# Fitting a helical minibinder to a lipoprotein surface

The starting design was a 66-residue minibinder that laid two helices against its target, an ABC-type transport auxiliary lipoprotein component domain-containing protein from Candidatus Kentron sp. SD.

Target sequence: MKTTTKNPWLAKLSWATLAITLLGGCATTSKPINHYLMSPIAPLAAPSPVNLALGIGPVTLAHYLRRQNIVARESPTRVRIASNDRWAAPLDAHLSALLATNLRRRLGLSRISTFPWPQAACVDYQLTVHVARFIYDADRVHLDARWRFLDNQSSVVAEHFSGIEERCGPDYDSIVDAMSRAVGRLSDEIAEVIHRDRSKSFRPGVCSTRGRAEPPSADPG

Starting binder: DHKEEEKKELEEDIKEALEEIKENLKKLEYYLKKGDYSDKEIKSTIKKIDTGIHVIIFSAMIIENL

The two are predicted to dock like this:
């Protein structure tokens, strides 16, 4: 009496288990990549109009910031470049546009150009900005920037340094919101210098007077 | 190559940051010698030195990981 019961189901179950394991392993998904933009920040006070034509830019970055990834400090000895959290636009161009919007709201300027502007654009003063620090560290964002005003002969008429800190949580939505607020405060400092120094450094130029109606010439050629 | 070009750029930043630190240390020494300064002036000078040190640290860490 031969009992030859082989359960080919055990072999099939072994293959099915292996196949399910392989399919499960192949079905793992990558973490999503998040893209961020900063938002303009409204001025704290009503805009105070200024009669200037202002060119914004270039905005330059320290080289460690010249990347799509958001840079943050992981620990006192470790820098983290976020692998899945990125700027939706080049950071220098994004900052230039953001500053232009923020300053228009603060200064009531009708004539703001962003670098590079066409030859036909009239610019009385150029604002250049160099960003040395723009990171999340521990419980806040740091924004350290040097900024300069150049006249129409490219002479430096003002130079300033801003070191700004904004508290936030460790999530990137909170971090980018704090970065927006930091740029808003930078915009407040820039506008304050323009207002304070109007009588000394920032005089109406040729561009600013073009906005006024001029009587027609009585002597046409 | 690309990595060598990025390293050179980061080293230029370190060099510029070092020069800014030197300038602000001289300014701090001038304030202490003269004795005619405000708290805001001292704080601003120290902040610029801190910023320069930070640029060096971040740039050096990225070079190490190239």
């Amino acid at each position: 009496m031969k009992t030859t019961t082989k359960n080919p189901w055990l072999a099939k179950l072994s293959w099915a288990t292996l196949a399910i394991t392989l399919l499960g392993g192949c079905a793992t998904t990558s973490k999503p990549i998040n893209h961020y933009l900063m938002s303009p920040i409204a001025p704290l006070a009503a805009p105070s109009p200024v009669n200037l034509a202002l060119g914004i830019g270039p905005v330059t970055l320290a080289h460690y910031l010249r990347r799509q990834n958001i840079v943050a400090r992981e620990s006192p000895t470790r820098v983290r470049i976020a692998s899945n959290d990125r700027w939706a636009a080049p950071l220098d161009a994004h900052l230039s546009a953001l500053l232009a919007t923020n300053l228009r709201r603060r200064l009531g300027l009708s004539r703001i150009s962003t670098f590079p502007w066409p030859q036909a654009a009239c610019v009385d003063y150029q604002l250049t900005v160099h960003v040395a620090r723009f990171i999340y560290d521990a419980d806040r964002v740091h924004l350290d920037a040097r900024w300069r005003f150049l006249d129409n002969q490219s002479s430096v008429v003002a130079e300033h340094f801003s070191g700004i800190e904004e508290r936030c949580g460790p999530d990137y939505d909170s971090i980018v919101d704090a970065m927006s607020r930091a740029v808003g405060r930078l915009s407040d400092e820039i506008a304050e210098v323009i207002h304070r120094d109007r009588s000394k450094s920032f005089r109406p130029g040729v561009c600013s007077t073009r906005g006024r109606a001029e009587p027609p010439s009585a002597d046409p050629g | 190559d690309h990595k060598e070009e990025e390293k050179k750029e980061l080293e230029e930043d370190i060099k510029e940051a070092l020069e800014e630190i030197k300038e602000n240390l001289k300014k701090l020494e001038y304030y202490l010698k003269k004795g005619d300064y405000s708290d805001k002036e001292i704080k601003s000078t120290i902040k610029k030195i801190d910023t320069g040190i930070h640029v060096i640290i971040f740039s050096a860490m990225i070079i190490e990981n190239l």

The binder's first helix met the target's His63, Tyr64 and Arg67. Its second lay across the target's strands, from Phe161 and the charged Asp144 and Arg133 to a nonpolar patch around Ile135 and Val79. All structures and outcomes here were computed rather than measured.

Each round made swaps in the binder, starting from the parent sequence, meaning the best design so far.

## Round 1: Glu6 and Asp50

The binder with aspartate in place of Glu6 and serine in place of Asp50 was predicted to badly underperform its parent. Glu6 had formed a salt bridge with the target's Arg67, and Asp50 another with its Arg133. The shorter aspartate made no steady contact, and neutral serine only grazed Arg133, so either loss could have mattered.

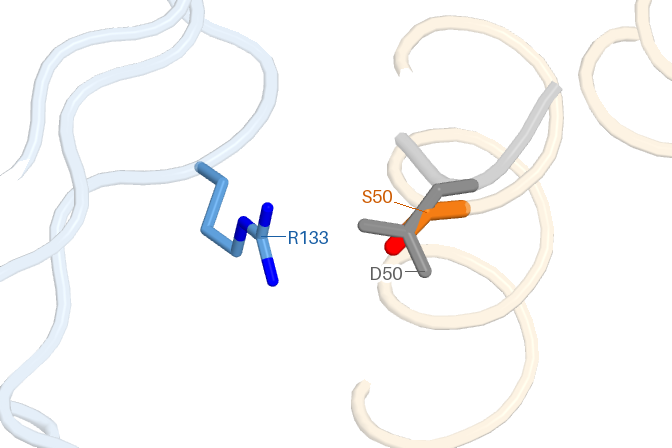
Serine in place of Asp50 near the target's Arg133, with the old side chain gray, the new one orange and target residues blue. In every panel, a dashed line is a polar contact in that particular model; the discussion ignores those that don't recur across predictions.

## Round 2: Glu6 and Lys47

In the variant with leucine in place of Glu6 and arginine in place of Lys47, the predicted hold was essentially unchanged, so the parent stayed. Leucine gave up the bridge to the target's Arg67. Arginine, positive like lysine, kept the bridges to the target's Asp144 and Glu165, still sat near its like-charged Arg133, and added packing on Phe161. The binder's His54 also gained a hydrogen bond to the target's Tyr64, so gains may have offset losses.

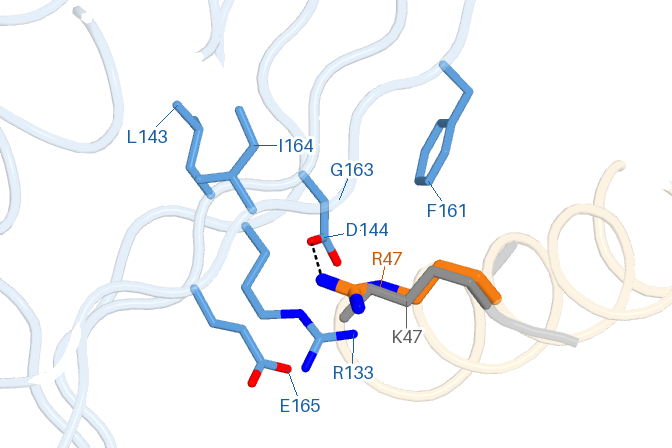
Arginine in place of Lys47, with the target's Arg133, Asp144, Phe161 and Glu165.

## Round 3: Glu9 and Lys47

With aspartate in place of Glu9 and tyrosine in place of Lys47, the binder was predicted to hold the target far less firmly. Glu9 had rested against the target's His63, and Lys47 had paired with its Asp144 and Glu165, which neutral tyrosine could not do by charge. No reliable binding arrangement emerged, leaving the cause open.

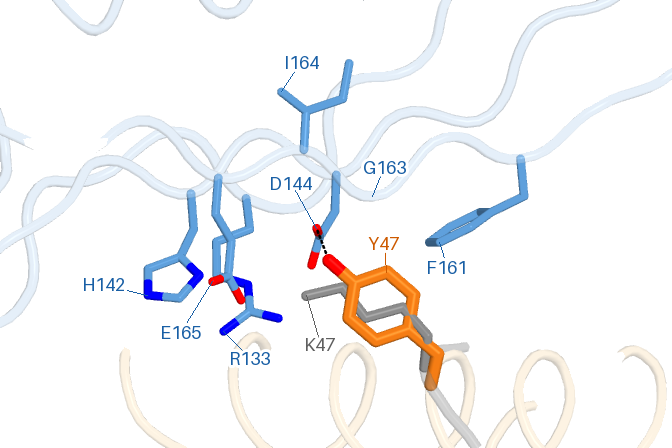
Tyrosine in place of Lys47, with the target's Arg133, Asp144 and Glu165.

## Round 4: Glu9 and Phe58

The binder with valine in place of Glu9 and glutamate in place of Phe58 was predicted to fall far short of its parent. The model could not place it with confidence. Glu9 had touched the target's His63, while Phe58 had nestled among its Tyr64, Val71, Arg73, Val79 and Ile135. Burying a charge in such largely nonpolar surroundings is costly, making glutamate the likelier suspect.

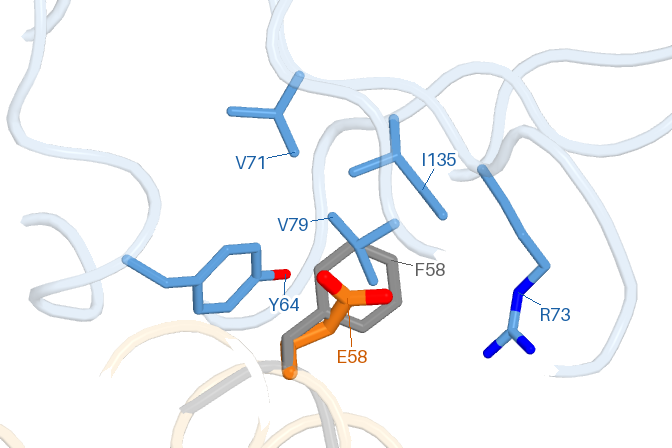
Glutamate in place of Phe58, laid onto the parent's pose beside the target's Tyr64, Val79 and Ile135.

## Round 5: Lys47 and His54

In the variant with tyrosine in place of both Lys47 and His54, the predicted hold was weaker. Tyr47 traded lysine's salt bridges for hydrogen bonds to the target's His142 and Asp144. Tyr54 leaned on the target's Arg133, as histidine had, and also reached Ile135. The new contacts apparently did not repay the lost charge pairing or the added bulk.

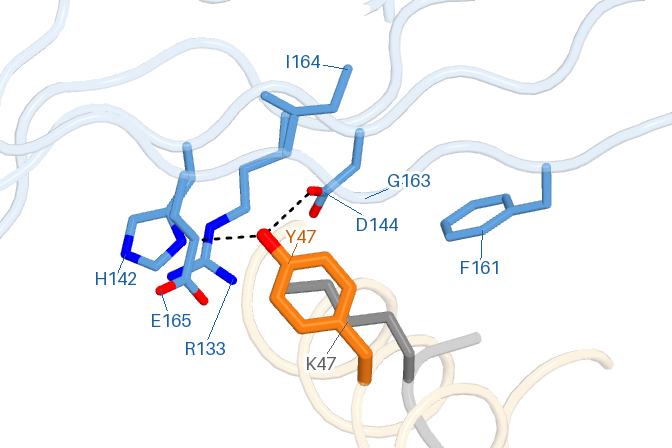
Tyrosine in place of Lys47, with the target's His142, Asp144 and Glu165.

## Round 6: Glu6 and Glu9

With leucine in place of Glu6 and glutamine in place of Glu9, the binder was predicted to hold about as firmly, and the parent stayed. Glutamine lay against the target's His63 just as glutamate had. The bridge to the target's Arg67 again vanished without evident cost, suggesting that it was dispensable and pointing suspicion in round 1 toward the loss of Asp50.

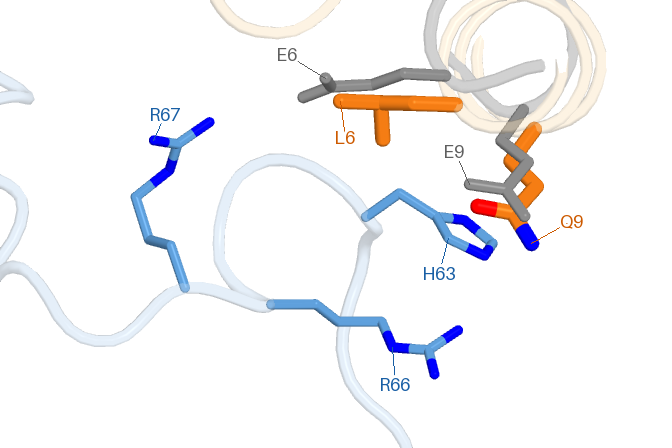
Glutamine in place of Glu9 and leucine in place of Glu6, with the target's His63 and Arg67.

## Round 7: Asp13 and Lys48

The binder with leucine in place of Asp13 and tryptophan in place of Lys48 was predicted to bind far worse than its parent. It found no dependable position on the target. Asp13 had hydrogen-bonded to the target's His63, including its backbone, which leucine's side chain could not do. Tryptophan may also have been too bulky where Lys48 had lain against the target's Phe161.

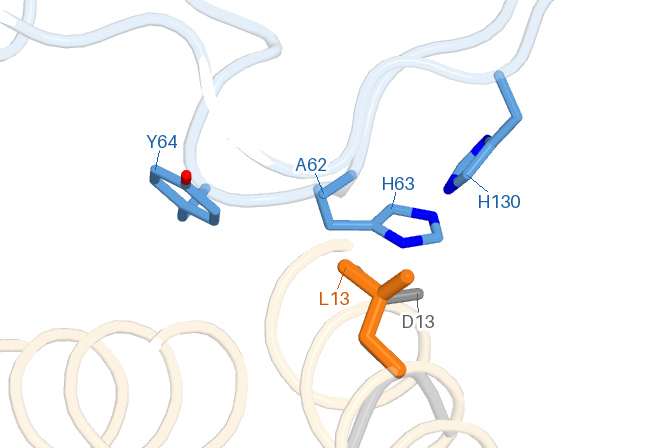
Leucine in place of Asp13, laid onto the parent's pose near the target's His63 and Tyr64.

## Round 8: Thr51 and Asn65

In the variant with serine in place of Thr51 and glutamine in place of Asn65, the predicted hold was stronger, and this became the parent sequence. Serine retained threonine's hydrogen bond to the target's Asp144 and its packing on Phe161. Asn65 had made no steady contact, but the longer glutamine hydrogen-bonded to the backbone of the target's Val79.

Meanwhile the binder's Lys47 lost both its bridge to the target's Asp144 and its unfavorable closeness to Arg133. The new backbone bond was a plausible source of the gain, though neither swap was tried alone.

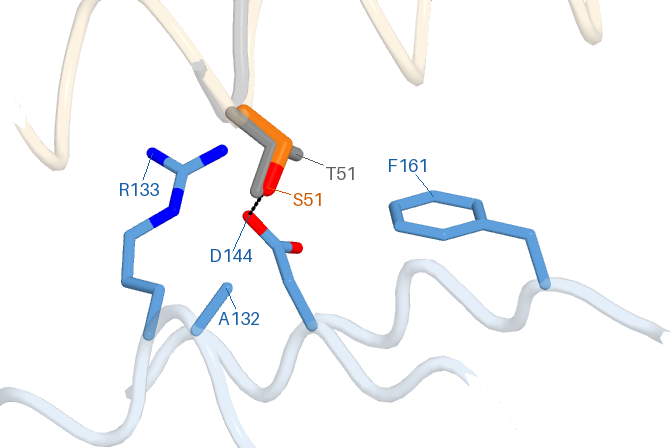
Serine in place of Thr51, with the target's Asp144 and Phe161.

## Round 9: Ser51 and Met61

With methionine in place of Ser51 and aspartate in place of Met61, the binder was predicted to hold less firmly. Met51 kept the packing but lost the hydrogen bond to the target's Asp144. Asp61 bonded to the backbone of the target's Val79 but gave up methionine's contact with Thr77. The binder's Asp50 also came close to the target's Asp144, a pairing of like charges that may have added to the cost.

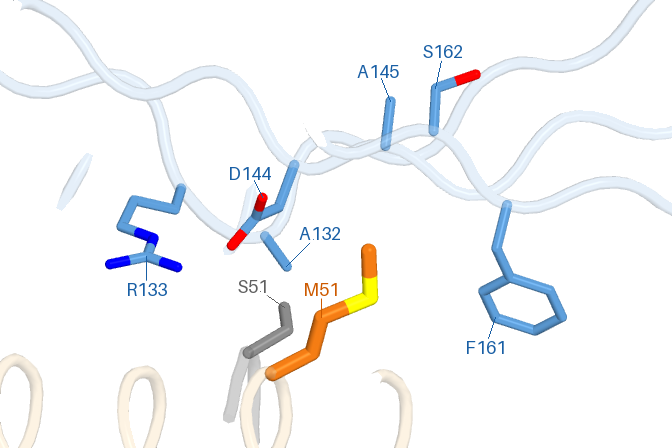
Methionine in place of Ser51, with the target's Arg133, Asp144 and Phe161.

## Round 10: Leu10 and Ile62

The binder with serine in place of Leu10 and leucine in place of Ile62 was predicted to trail its parent by a wide margin. Leu10 had covered the target's His63 and Tyr64, whereas little serine only brushed His63. Ile62 had fitted against the target's Tyr64, Val79 and Ile81, but leucine met His63 instead. The binder's Phe58 and Met61 also shed contacts, suggesting that the nonpolar core had loosened.

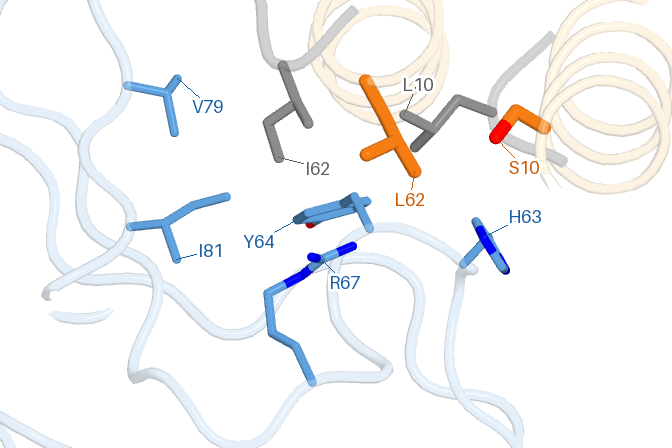
Leucine in place of Ile62 and serine in place of Leu10, with the target's His63, Tyr64, Val79 and Ile81.

## Round 11: Glu6 and Lys48

In the variant with lysine in place of Glu6 and leucine in place of Lys48, the predicted hold was much weaker. Lys6 lost the bridge to the target's Arg67, while Leu48 kept the contact with its Phe161 and added Arg146. Since that bridge had seemed dispensable, these contacts did not explain the drop. Repulsion between Lys6 and Arg67 was one possibility.

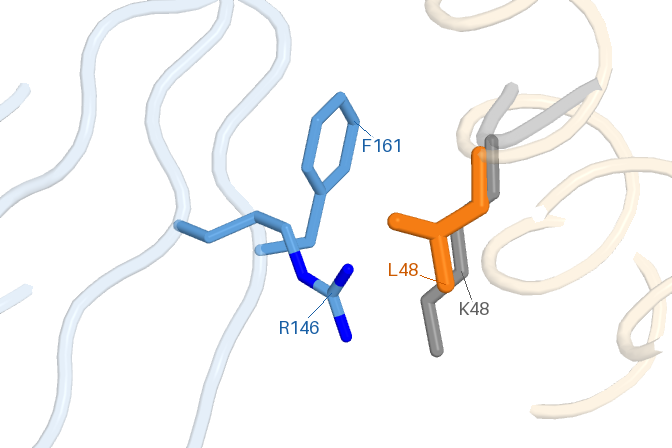
Leucine in place of Lys48, with the target's Arg146 and Phe161.

## Round 12: Lys47 and Phe58

With methionine in place of Lys47 and leucine in place of Phe58, the binder was predicted to hold more firmly, and both swaps carried forward. In this parent, Lys47 had been lying against the target's Phe161, a role suited to uncharged, flexible methionine, which also reached Gly163. Leucine kept phenylalanine's contacts with the target's Tyr64, Arg133 and Ile135, while the binder's Met61 took over Arg73. Either swap could have improved the fit.

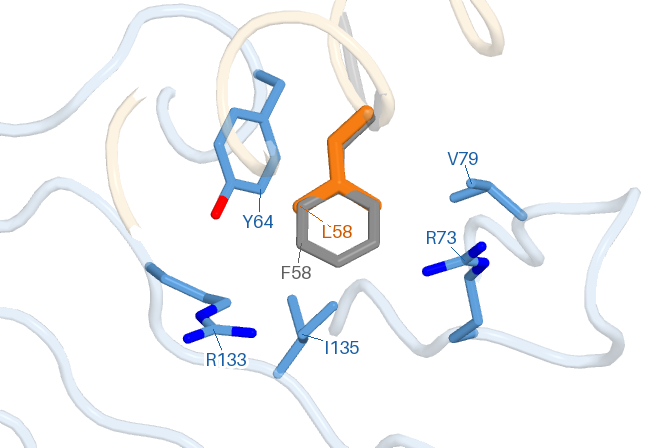
Leucine in place of Phe58, with the target's Tyr64, Arg73, Arg133 and Ile135.

## Round 13: Ile57 and Leu58

The binder with tryptophan in place of both Ile57 and Leu58 was predicted to fare far worse than its parent. No trustworthy complex emerged. Ile57 had only skimmed the target's Arg73, but Leu58 had sat in the middle of the patch by its Tyr64 and Ile135. Adjacent tryptophans probably needed more room than this surface offered.

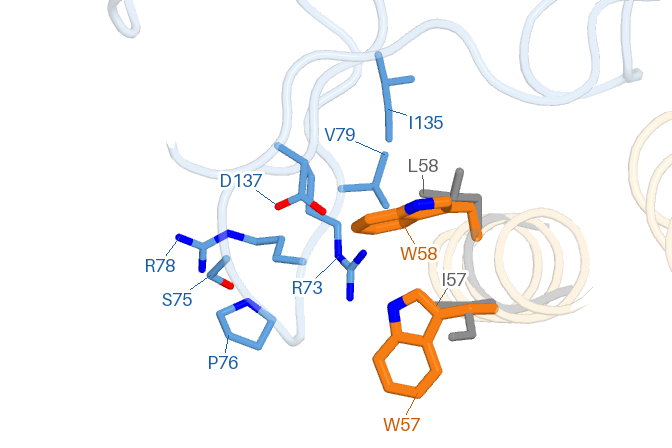
Tryptophan in place of Leu58 and Ile57, laid onto the parent's pose near the target's Arg73, Val79 and Ile135.

## Round 14: Asp13 and Val55

In the variant with histidine in place of Asp13 and threonine in place of Val55, the predicted hold was much weaker. Its placement was uncertain too. The swaps removed the carboxylate that had bonded to the target's His63 and put a hydroxyl where valine had touched its Ala132. As in round 7, losing Asp13 accompanied a large drop, though again with another swap present.

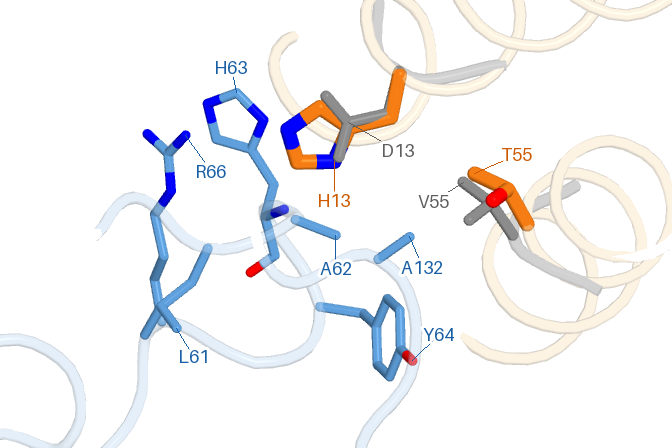
Histidine in place of Asp13 and threonine in place of Val55, laid onto the parent's pose near the target's His63 and Ala132.

## Round 15: Met61 and Ile62

With leucine in place of Met61 and glutamine in place of Ile62, the binder was predicted to hold less firmly. Methionine had spanned the target's Arg73, Thr77 and Val79, but leucine met only Val79. Glutamine kept isoleucine's contact with the target's Tyr64 while losing Val79 and Ile81, nonpolar neighbors with little to offer an amide.

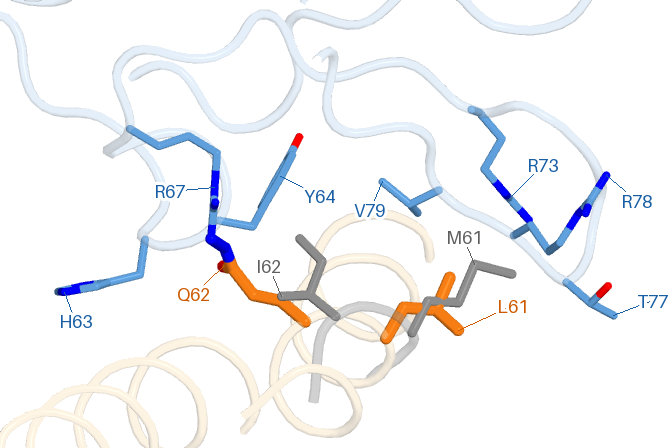
Leucine in place of Met61 and glutamine in place of Ile62, with the target's Tyr64, Arg73, Thr77 and Val79.

## Round 16: Met61 and Ile62

The binder with leucine in place of Met61 and valine in place of Ile62 was predicted to outbind the parent sequence, and replaced it. This time leucine kept methionine's contacts with the target's Arg73, Thr77 and Val79. Valine touched the target's Tyr64, Val79 and Ile81 only lightly, where isoleucine had packed against them.

Only position 62 differed from round 15, so valine was favored over glutamine there. Perhaps a small nonpolar side chain let Leu61 settle, though the contacts did not explain the gain over the parent.

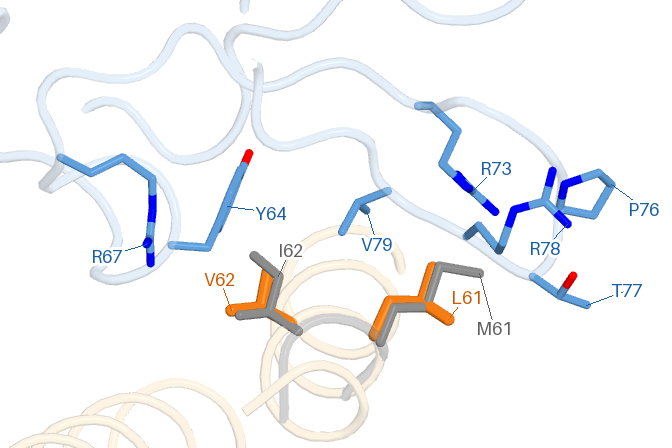
Leucine in place of Met61 and valine in place of Ile62, with the target's Tyr64, Arg73, Thr77 and Val79.

## Round 17: Glu6 and Glu9

In the variant with aspartate in place of Glu6 and glycine in place of Glu9, the predicted hold was about the same, so the parent stayed. Aspartate kept the bridge to the target's Arg67, unlike in round 1. Glycine nearly abandoned the target's His63, suggesting that Glu9's packing had contributed little.

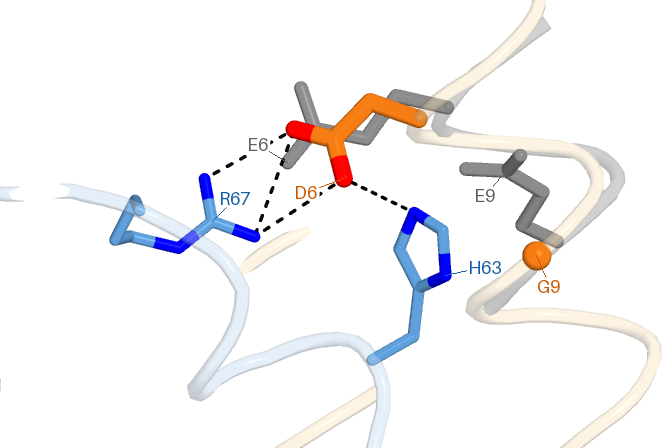
Aspartate in place of Glu6 and glycine in place of Glu9, with the target's His63 and Arg67.

## What the predictions favored

The best design came from round 16 and was predicted to bind far better than the start, with a confidently modelled interface. It carried Met47, Ser51, Leu58, Leu61, Val62 and Gln65, all on the second helix.

Final binder: DHKEEEKKELEEDIKEALEEIKENLKKLEYYLKKGDYSDKEIKSTIMKIDSGIHVIILSALVIEQL

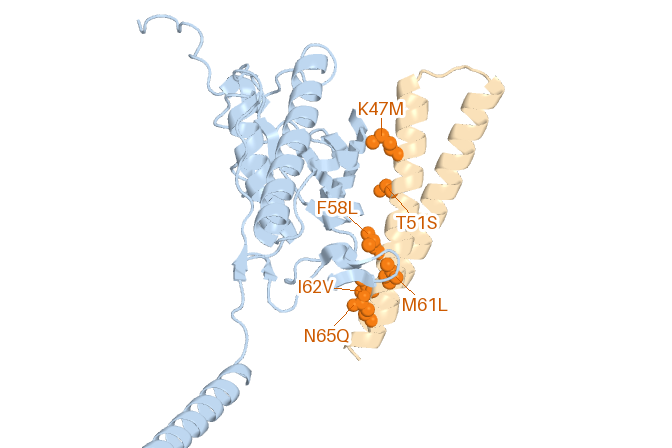
The final complex, with the target pale blue, the binder pale orange and side chains that differ from the start as orange spheres.

Because swaps came in pairs, most single-position preferences remained inferences. The predictions favored moderately sized nonpolar side chains on the second helix: leucines at 58 and 61 for the target's Tyr64, Ile135 and Val79, a small valine beside them at 62, Val55 against its Ala132, and Met47 alongside Lys48 on its Phe161.

They also favored well-placed polar partners: Asp50 and His54 for the target's Arg133, a small hydroxyl at 51 for its Asp144, and glutamine at 65 for the Val79 backbone. On the first helix, Leu10 and Asp13 appeared to secure the target's His63, while positions 6 and 9 tolerated several swaps.

The predictions argued against acidic residues at 58 or 61, glutamine or leucine at 62, added aromatic bulk along the second helix, and giving up Leu10, Asp13 or Asp50.